Antibody Fv substitutions against Tol-pal system-associated acyl-CoA thioesterase

The target was the Tol-pal system-associated acyl-CoA thioesterase from Pseudomonadota.

Target sequence: MTAKAHILPLRVYYEDTDAAGVVYHANYLRFMERGRAEFLRELGHDLTALRAGSGINWAVKRLAIEYIAPGRLDDALLVVTTVEALRGASVDLRQQVKRGDTMLTDSTLTLVCMNEAGRPVRLPSDARRALGERTTADRDDVTPD

Starting Fv, with heavy (HC) and light (LC) chains each numbered sequentially: VH: QVQLVQSGAEVKKPGSSVKVSCKASGGSLSIHPVSWVRQAPGQGLEWMGWIIQLLESANYAQKFQGRVIITADESSNTAYMELNSLKSEDTAVYYCAKISYTITVTKPKNDLEIDIIWGQGTMVTVSS VL: DIVLTQTPLSLPVSLGDQASISCRSSQSLQDSESSSFLHWYLQKPGQSPKLLIYKASNRASGVPDRFSGSGSGTDFTLKISRVEAEDLGVYFCSQFDFFRPETFGAGTKLELK

All structures and binding outcomes here were predicted by computation, and none was measured in an assay.

1. HC L54Y/S57E with LC S32R scored above the starting design and became the best design so far. HC Leu54 had only grazed target Leu8, whereas tyrosine packed against it and hydrogen-bonded to target Glu38. HC Glu57 gave an idle position a salt bridge to target Arg11, and LC Arg32 made a backbone hydrogen bond with target Arg99. Any of these could have contributed.

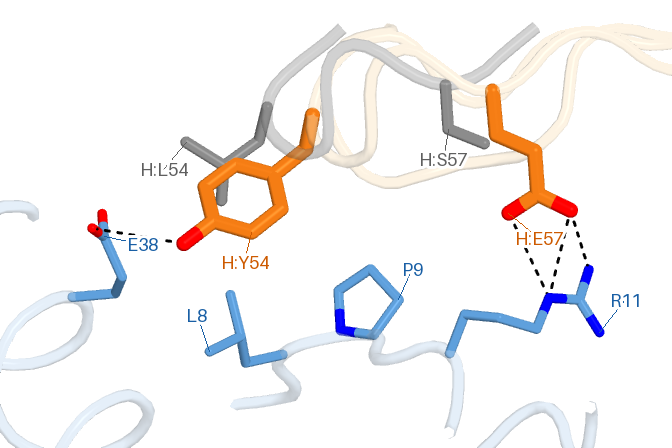
HC L54Y/S57E beside target Leu8, Pro9, Arg11 and Glu38, with old side chains gray, new ones orange and target residues blue. In every panel, a dashed line is a polar contact in that particular model; a bond that most other predictions lack is treated as absent in the text.

2. HC S30R/T104P with LC E33D ranked about level with the best design so far and was not kept. HC Arg30 gained a salt bridge to target Glu38 but sat near the like-charged target Arg41. HC Tyr54 lost its contacts with that glutamate, HC Pro104 left target Thr2, and LC Asp33 lacked its predecessor's bond to the target Asp101 backbone. Gains and losses may have canceled.

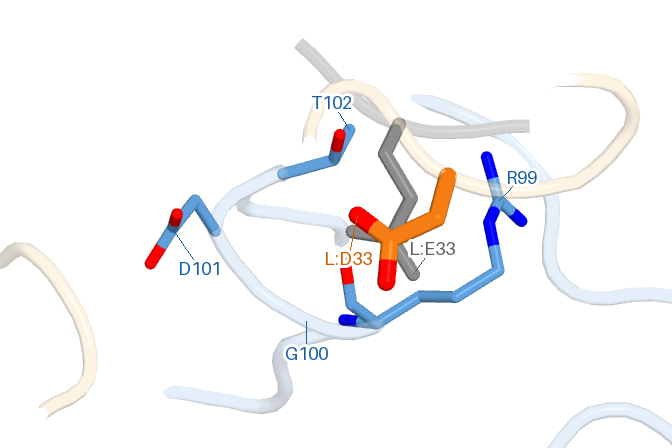
LC E33D beside target Arg99, Gly100, Asp101 and Thr102.

3. With HC N110Q/L112H and LC K55R, predicted affinity decreased, and the variant was dropped. HC Gln110 still bonded to target Gln96. HC His112 traded leucine's packing on target Leu78 and Gly100 for hydrogen bonds to target Lys98 and Asp101. LC Arg55 kept the positive charge but lost the salt bridge to target Asp101. The new polar contacts apparently could not cover these losses.

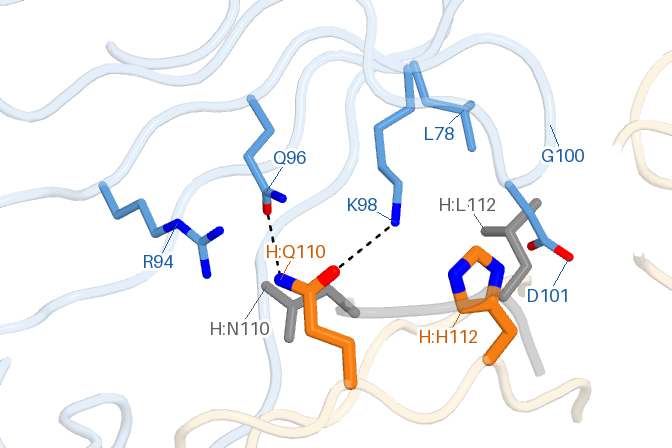
HC N110Q/L112H near target Leu78, Gln96, Lys98, Gly100 and Asp101.

4. HC S30R/L55N with LC E33D ranked higher and was carried forward. HC Arg30 again paired with target Glu38, while HC Asn55 gave up leucine's packing on target Pro9 and Leu10. This time LC Asp33 kept the bond to the target Asp101 backbone and added one to target Thr102. Comparison with variant 2 pointed to HC L55N or the retained HC Thr104, although the asparagine had no stable contact to explain a gain.

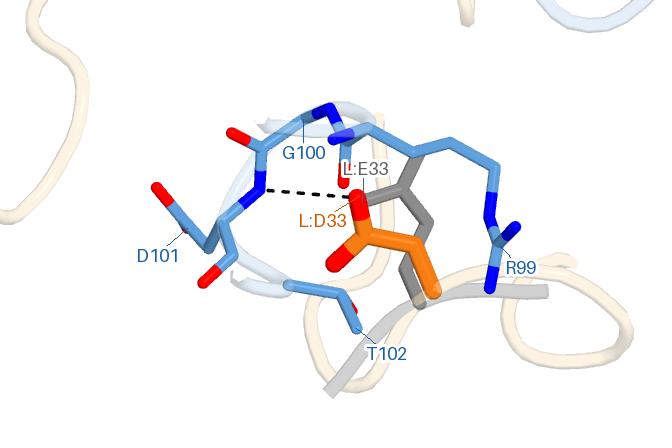
LC E33D at the target segment from Arg99 to Thr102.

5. LC R32H/K55N scored far below the best design so far and was discarded. LC Arg32 had been forming a salt bridge with target Asp75 and a backbone bond with target Arg99; histidine instead rested against target Arg72. LC Asn55 lost the salt bridge to target Asp101. Removing positive charges that faced target carboxylates was the likely cost.

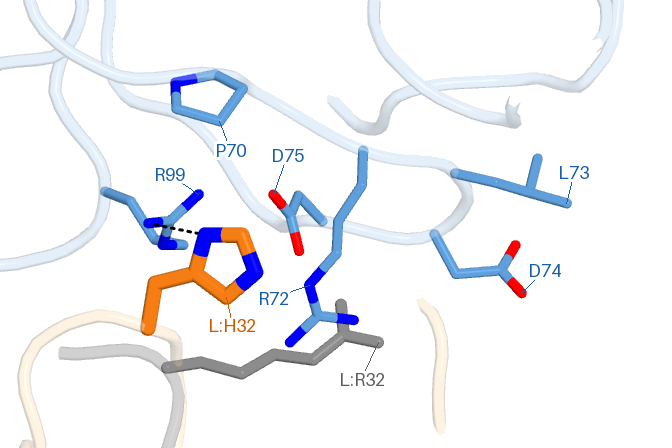
LC R32H near target Arg72, Asp74, Asp75 and Arg99.

6. HC I31L/Y54V/T104P was superior by the score and became the best design so far. HC Leu31 stayed against target His6 and Glu38, and the compact HC Val54 packed on target Leu8 and Glu38. Tyrosine's bond to the target Pro9 backbone disappeared, but HC Asn55 now bonded there and to target Arg34, perhaps because valine left it room. HC Pro104 lost threonine's contact with target Thr2.

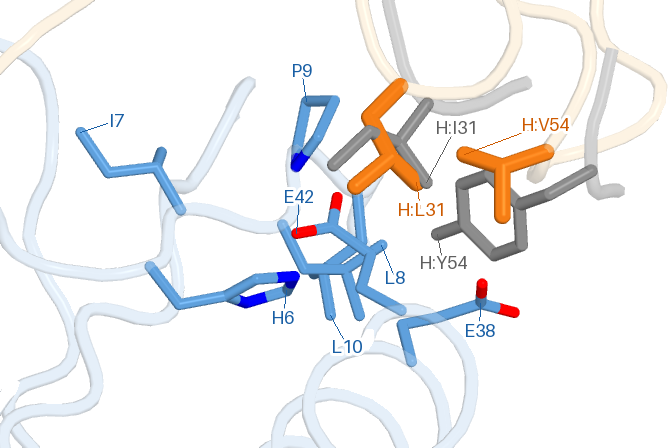
HC I31L/Y54V near target His6, Leu8, Pro9 and Glu38.

7. LC Q30V/S35D/F98I ranked lower and was set aside. LC Ser35 had hydrogen-bonded to target Asp101, and aspartate put a probably repulsive negative charge there instead. LC Ile98 packed on target Ala76 and Leu78 but lost the backbone bond to target Arg11. LC position 30 made no lasting contact with either side chain.

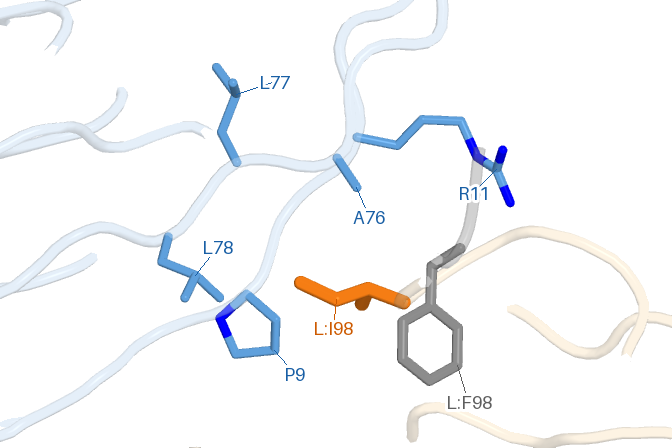
LC F98I near target Arg11, Ala76 and Leu78.

8. Predicted affinity increased with HC T102L/T106D, and both substitutions were kept. HC Leu102 lay against target Lys4, as threonine had, and HC Asp106 only brushed target Thr2 and Thr136, so the direct contacts explained little. Nearby, HC Pro108 gained packing on target Arg94 and HC Lys109 on target Met103, suggesting that the CDR-H3 loop had settled differently.

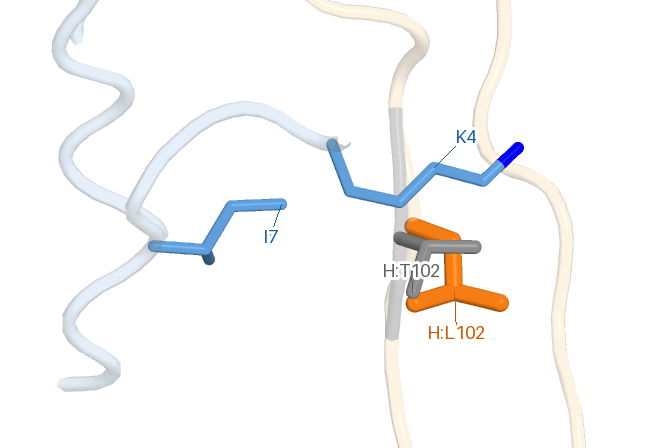
HC T102L beside target Lys4 and Ile7.

9. HC P104D with LC F37Y was inferior by the score and was not adopted. HC Asp104 hydrogen-bonded to target Thr2, which proline had hardly reached, but LC Tyr37 lost phenylalanine's packing on target Gly100. HC Ile52 also left target Pro9, and HC Pro108 left target Arg94. The lost packing may have outweighed the new bond.

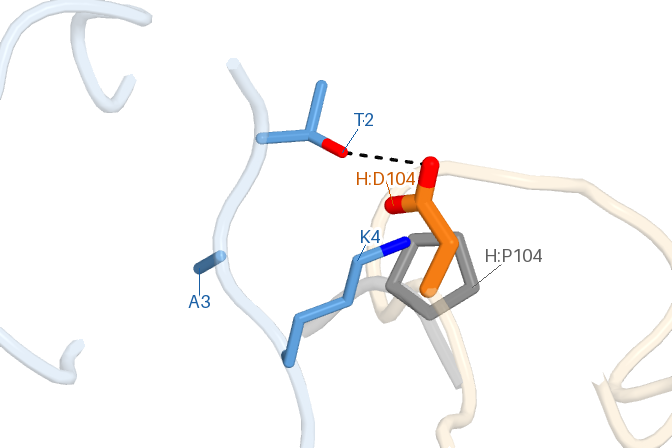
HC P104D beside target Thr2, Ala3 and Lys4.

10. HC L31I with LC R100G ranked far lower and was rejected. HC Ile31 kept target His6 but lost target Glu38, and LC Arg100 had had no stable contact to lose. These contacts did not explain so large a drop. Since HC Ile31 had been tolerated earlier, glycine may have loosened CDR-L3, but it was not tested alone.

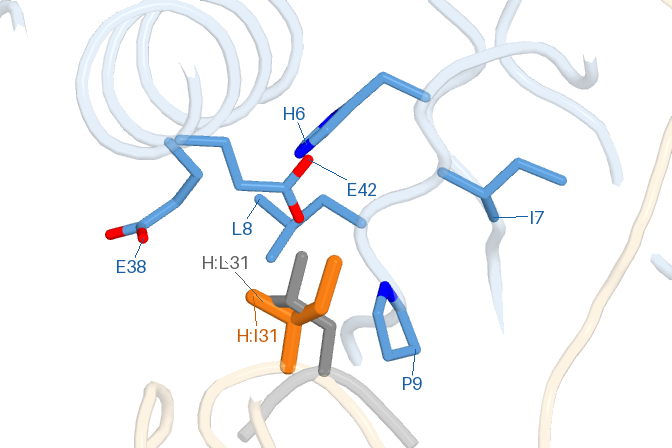
HC L31I near target His6, Leu8 and Glu38.

11. HC R30E/I52L/E113Y scored far below the best design so far and was dropped. The variant could not be placed reliably on the target, so its contacts were unknown. Previously, HC Arg30 had paired with target Glu38, HC Glu113 with target Lys4, and HC Ile52 had packed on target Pro9. Reversing one charge and removing the other plausibly hurt.

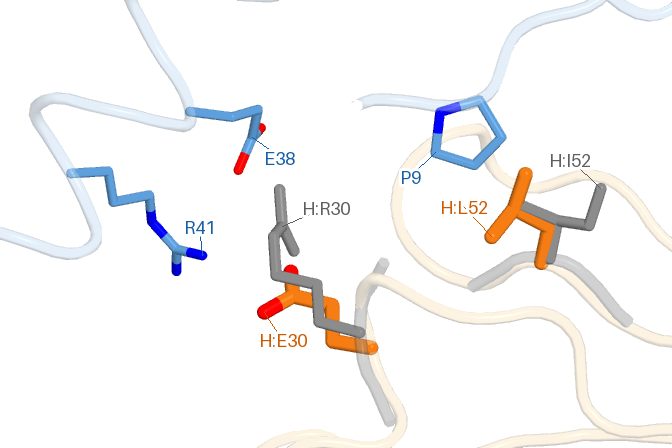
HC R30E/I52L, overlaid on the earlier design's pose, near target Pro9, Glu38 and Arg41.

12. HC V54Y/K109D with LC F99M left predicted affinity essentially unchanged and was not kept. HC Tyr54 took over the bond to the target Pro9 backbone from HC Asn55. HC Asp109 paired with target Arg94, where lysine had paired with target Asp106. LC Met99 shifted packing from target Asp74 to target Asp75, Ala76 and Arg99. Together these looked like an even exchange.

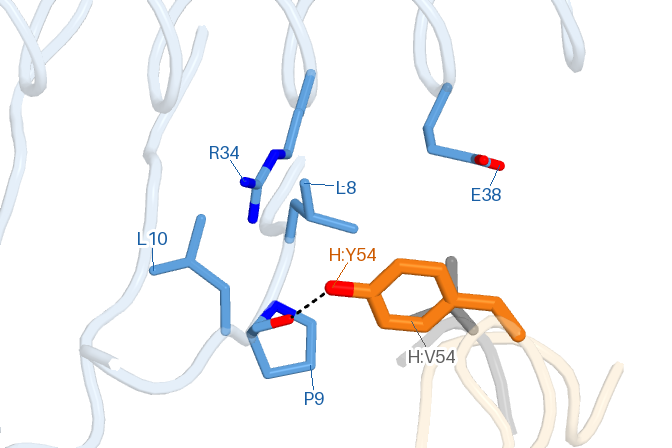
HC V54Y near target Leu8, Pro9, Arg34 and Glu38.

13. With HC V54Y and LC S35R/F98Q, predicted affinity decreased sharply, and the variant was discarded. HC Tyr54 behaved much as in variant 12, which cast suspicion on the LC substitutions. LC Arg35 lost serine's bond to target Asp101 despite its complementary charge, possibly because it was too long. LC Gln98 exchanged the backbone bond with target Arg11 for a bond to the target Leu77 backbone.

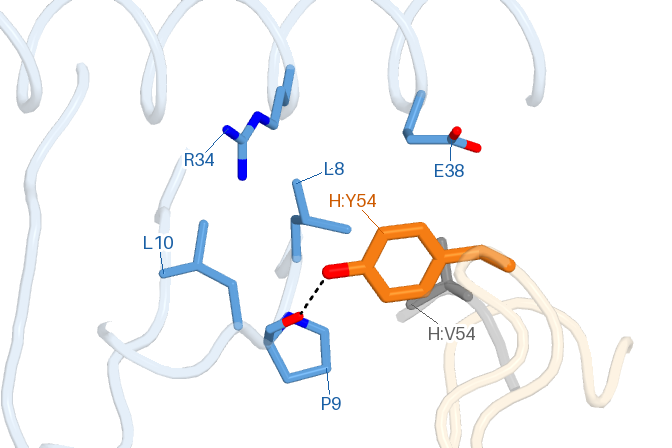
HC V54Y beside target Leu8, Pro9, Leu10 and Glu38.

14. HC P104E/L112N with LC F37Y ranked lower and was set aside. HC Glu104 gained a salt bridge to target Lys4, LC Tyr37 bonded to target Asp101, and HC Asn112 bonded to target Lys98, Gly100 and Asp101. As in variant 3, however, leucine's packing on target Leu78 was gone. Polar groups must shed water to pair, so the added bonds may not have repaid that hydrophobic contact.

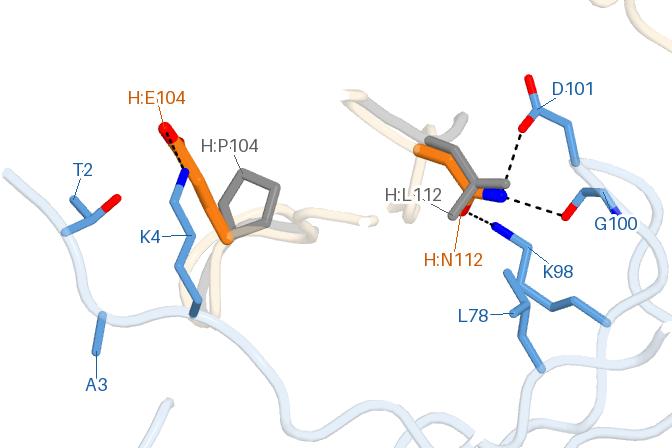
HC P104E/L112N near target Lys4, Leu78, Lys98 and Asp101.

15. HC R30W/N55F with LC D33H was far inferior by the score and was rejected. HC Trp30 reduced the salt bridge with target Glu38 to a hydrogen bond. HC Phe55 packed on target Pro9 and Leu10 but lacked asparagine's hydrogen bonds. LC His33 leaned on target Arg99 and lost the bonds to target Asp101 and Thr102. The cost could have come from any of these sites.

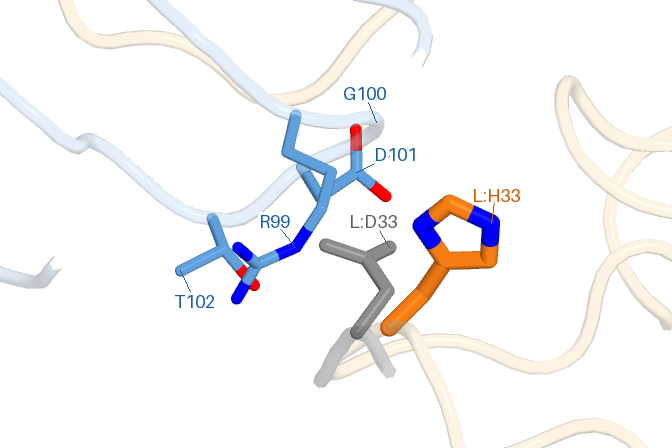
LC D33H beside target Arg99, Gly100, Asp101 and Thr102.

The best design overall was variant 8, which ranked far higher than the start and had a confidently predicted interface. It carried HC S30R/I31L/L54V/L55N/S57E/T102L/T104P/T106D and LC S32R/E33D.

Final sequence: VH: QVQLVQSGAEVKKPGSSVKVSCKASGGSLRLHPVSWVRQAPGQGLEWMGWIIQVNEEANYAQKFQGRVIITADESSNTAYMELNSLKSEDTAVYYCAKISYLIPVDKPKNDLEIDIIWGQGTMVTVSS VL: DIVLTQTPLSLPVSLGDQASISCRSSQSLQDRDSSSFLHWYLQKPGQSPKLLIYKASNRASGVPDRFSGSGSGTDFTLKISRVEAEDLGVYFCSQFDFFRPETFGAGTKLELK

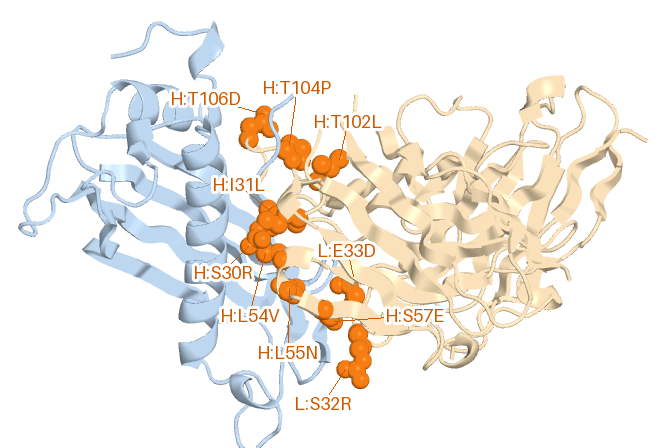
The final complex, with the target pale blue, the binder pale orange and side chains that differ from the start as orange spheres.

The predictions favored matched charges: HC Arg30, HC Glu57 and HC Glu113 opposite target Glu38, Arg11 and Lys4, and LC Arg32 and LC Lys55 opposite target Asp75 and Asp101. They favored aliphatic side chains at HC 31, 52 and 54 along target His6 to Pro9, with HC Asn55 hydrogen-bonding beside them. HC Ile103 and Val105, never varied, paired their backbones with target Ala5 and Ala3. Around the target Gly100 to Thr102 loop, the preference was for short polar LC Asp33 and Ser35 alongside hydrophobic HC Leu112 and LC Phe37.

Variants ranked lower when they made HC 112 polar, put a charge at LC 35, tyrosine at LC 37 or glycine at LC 100, or replaced HC Arg30, LC Lys55 or LC Phe98. Because substitutions always came in groups, these position-by-position preferences remained inferences.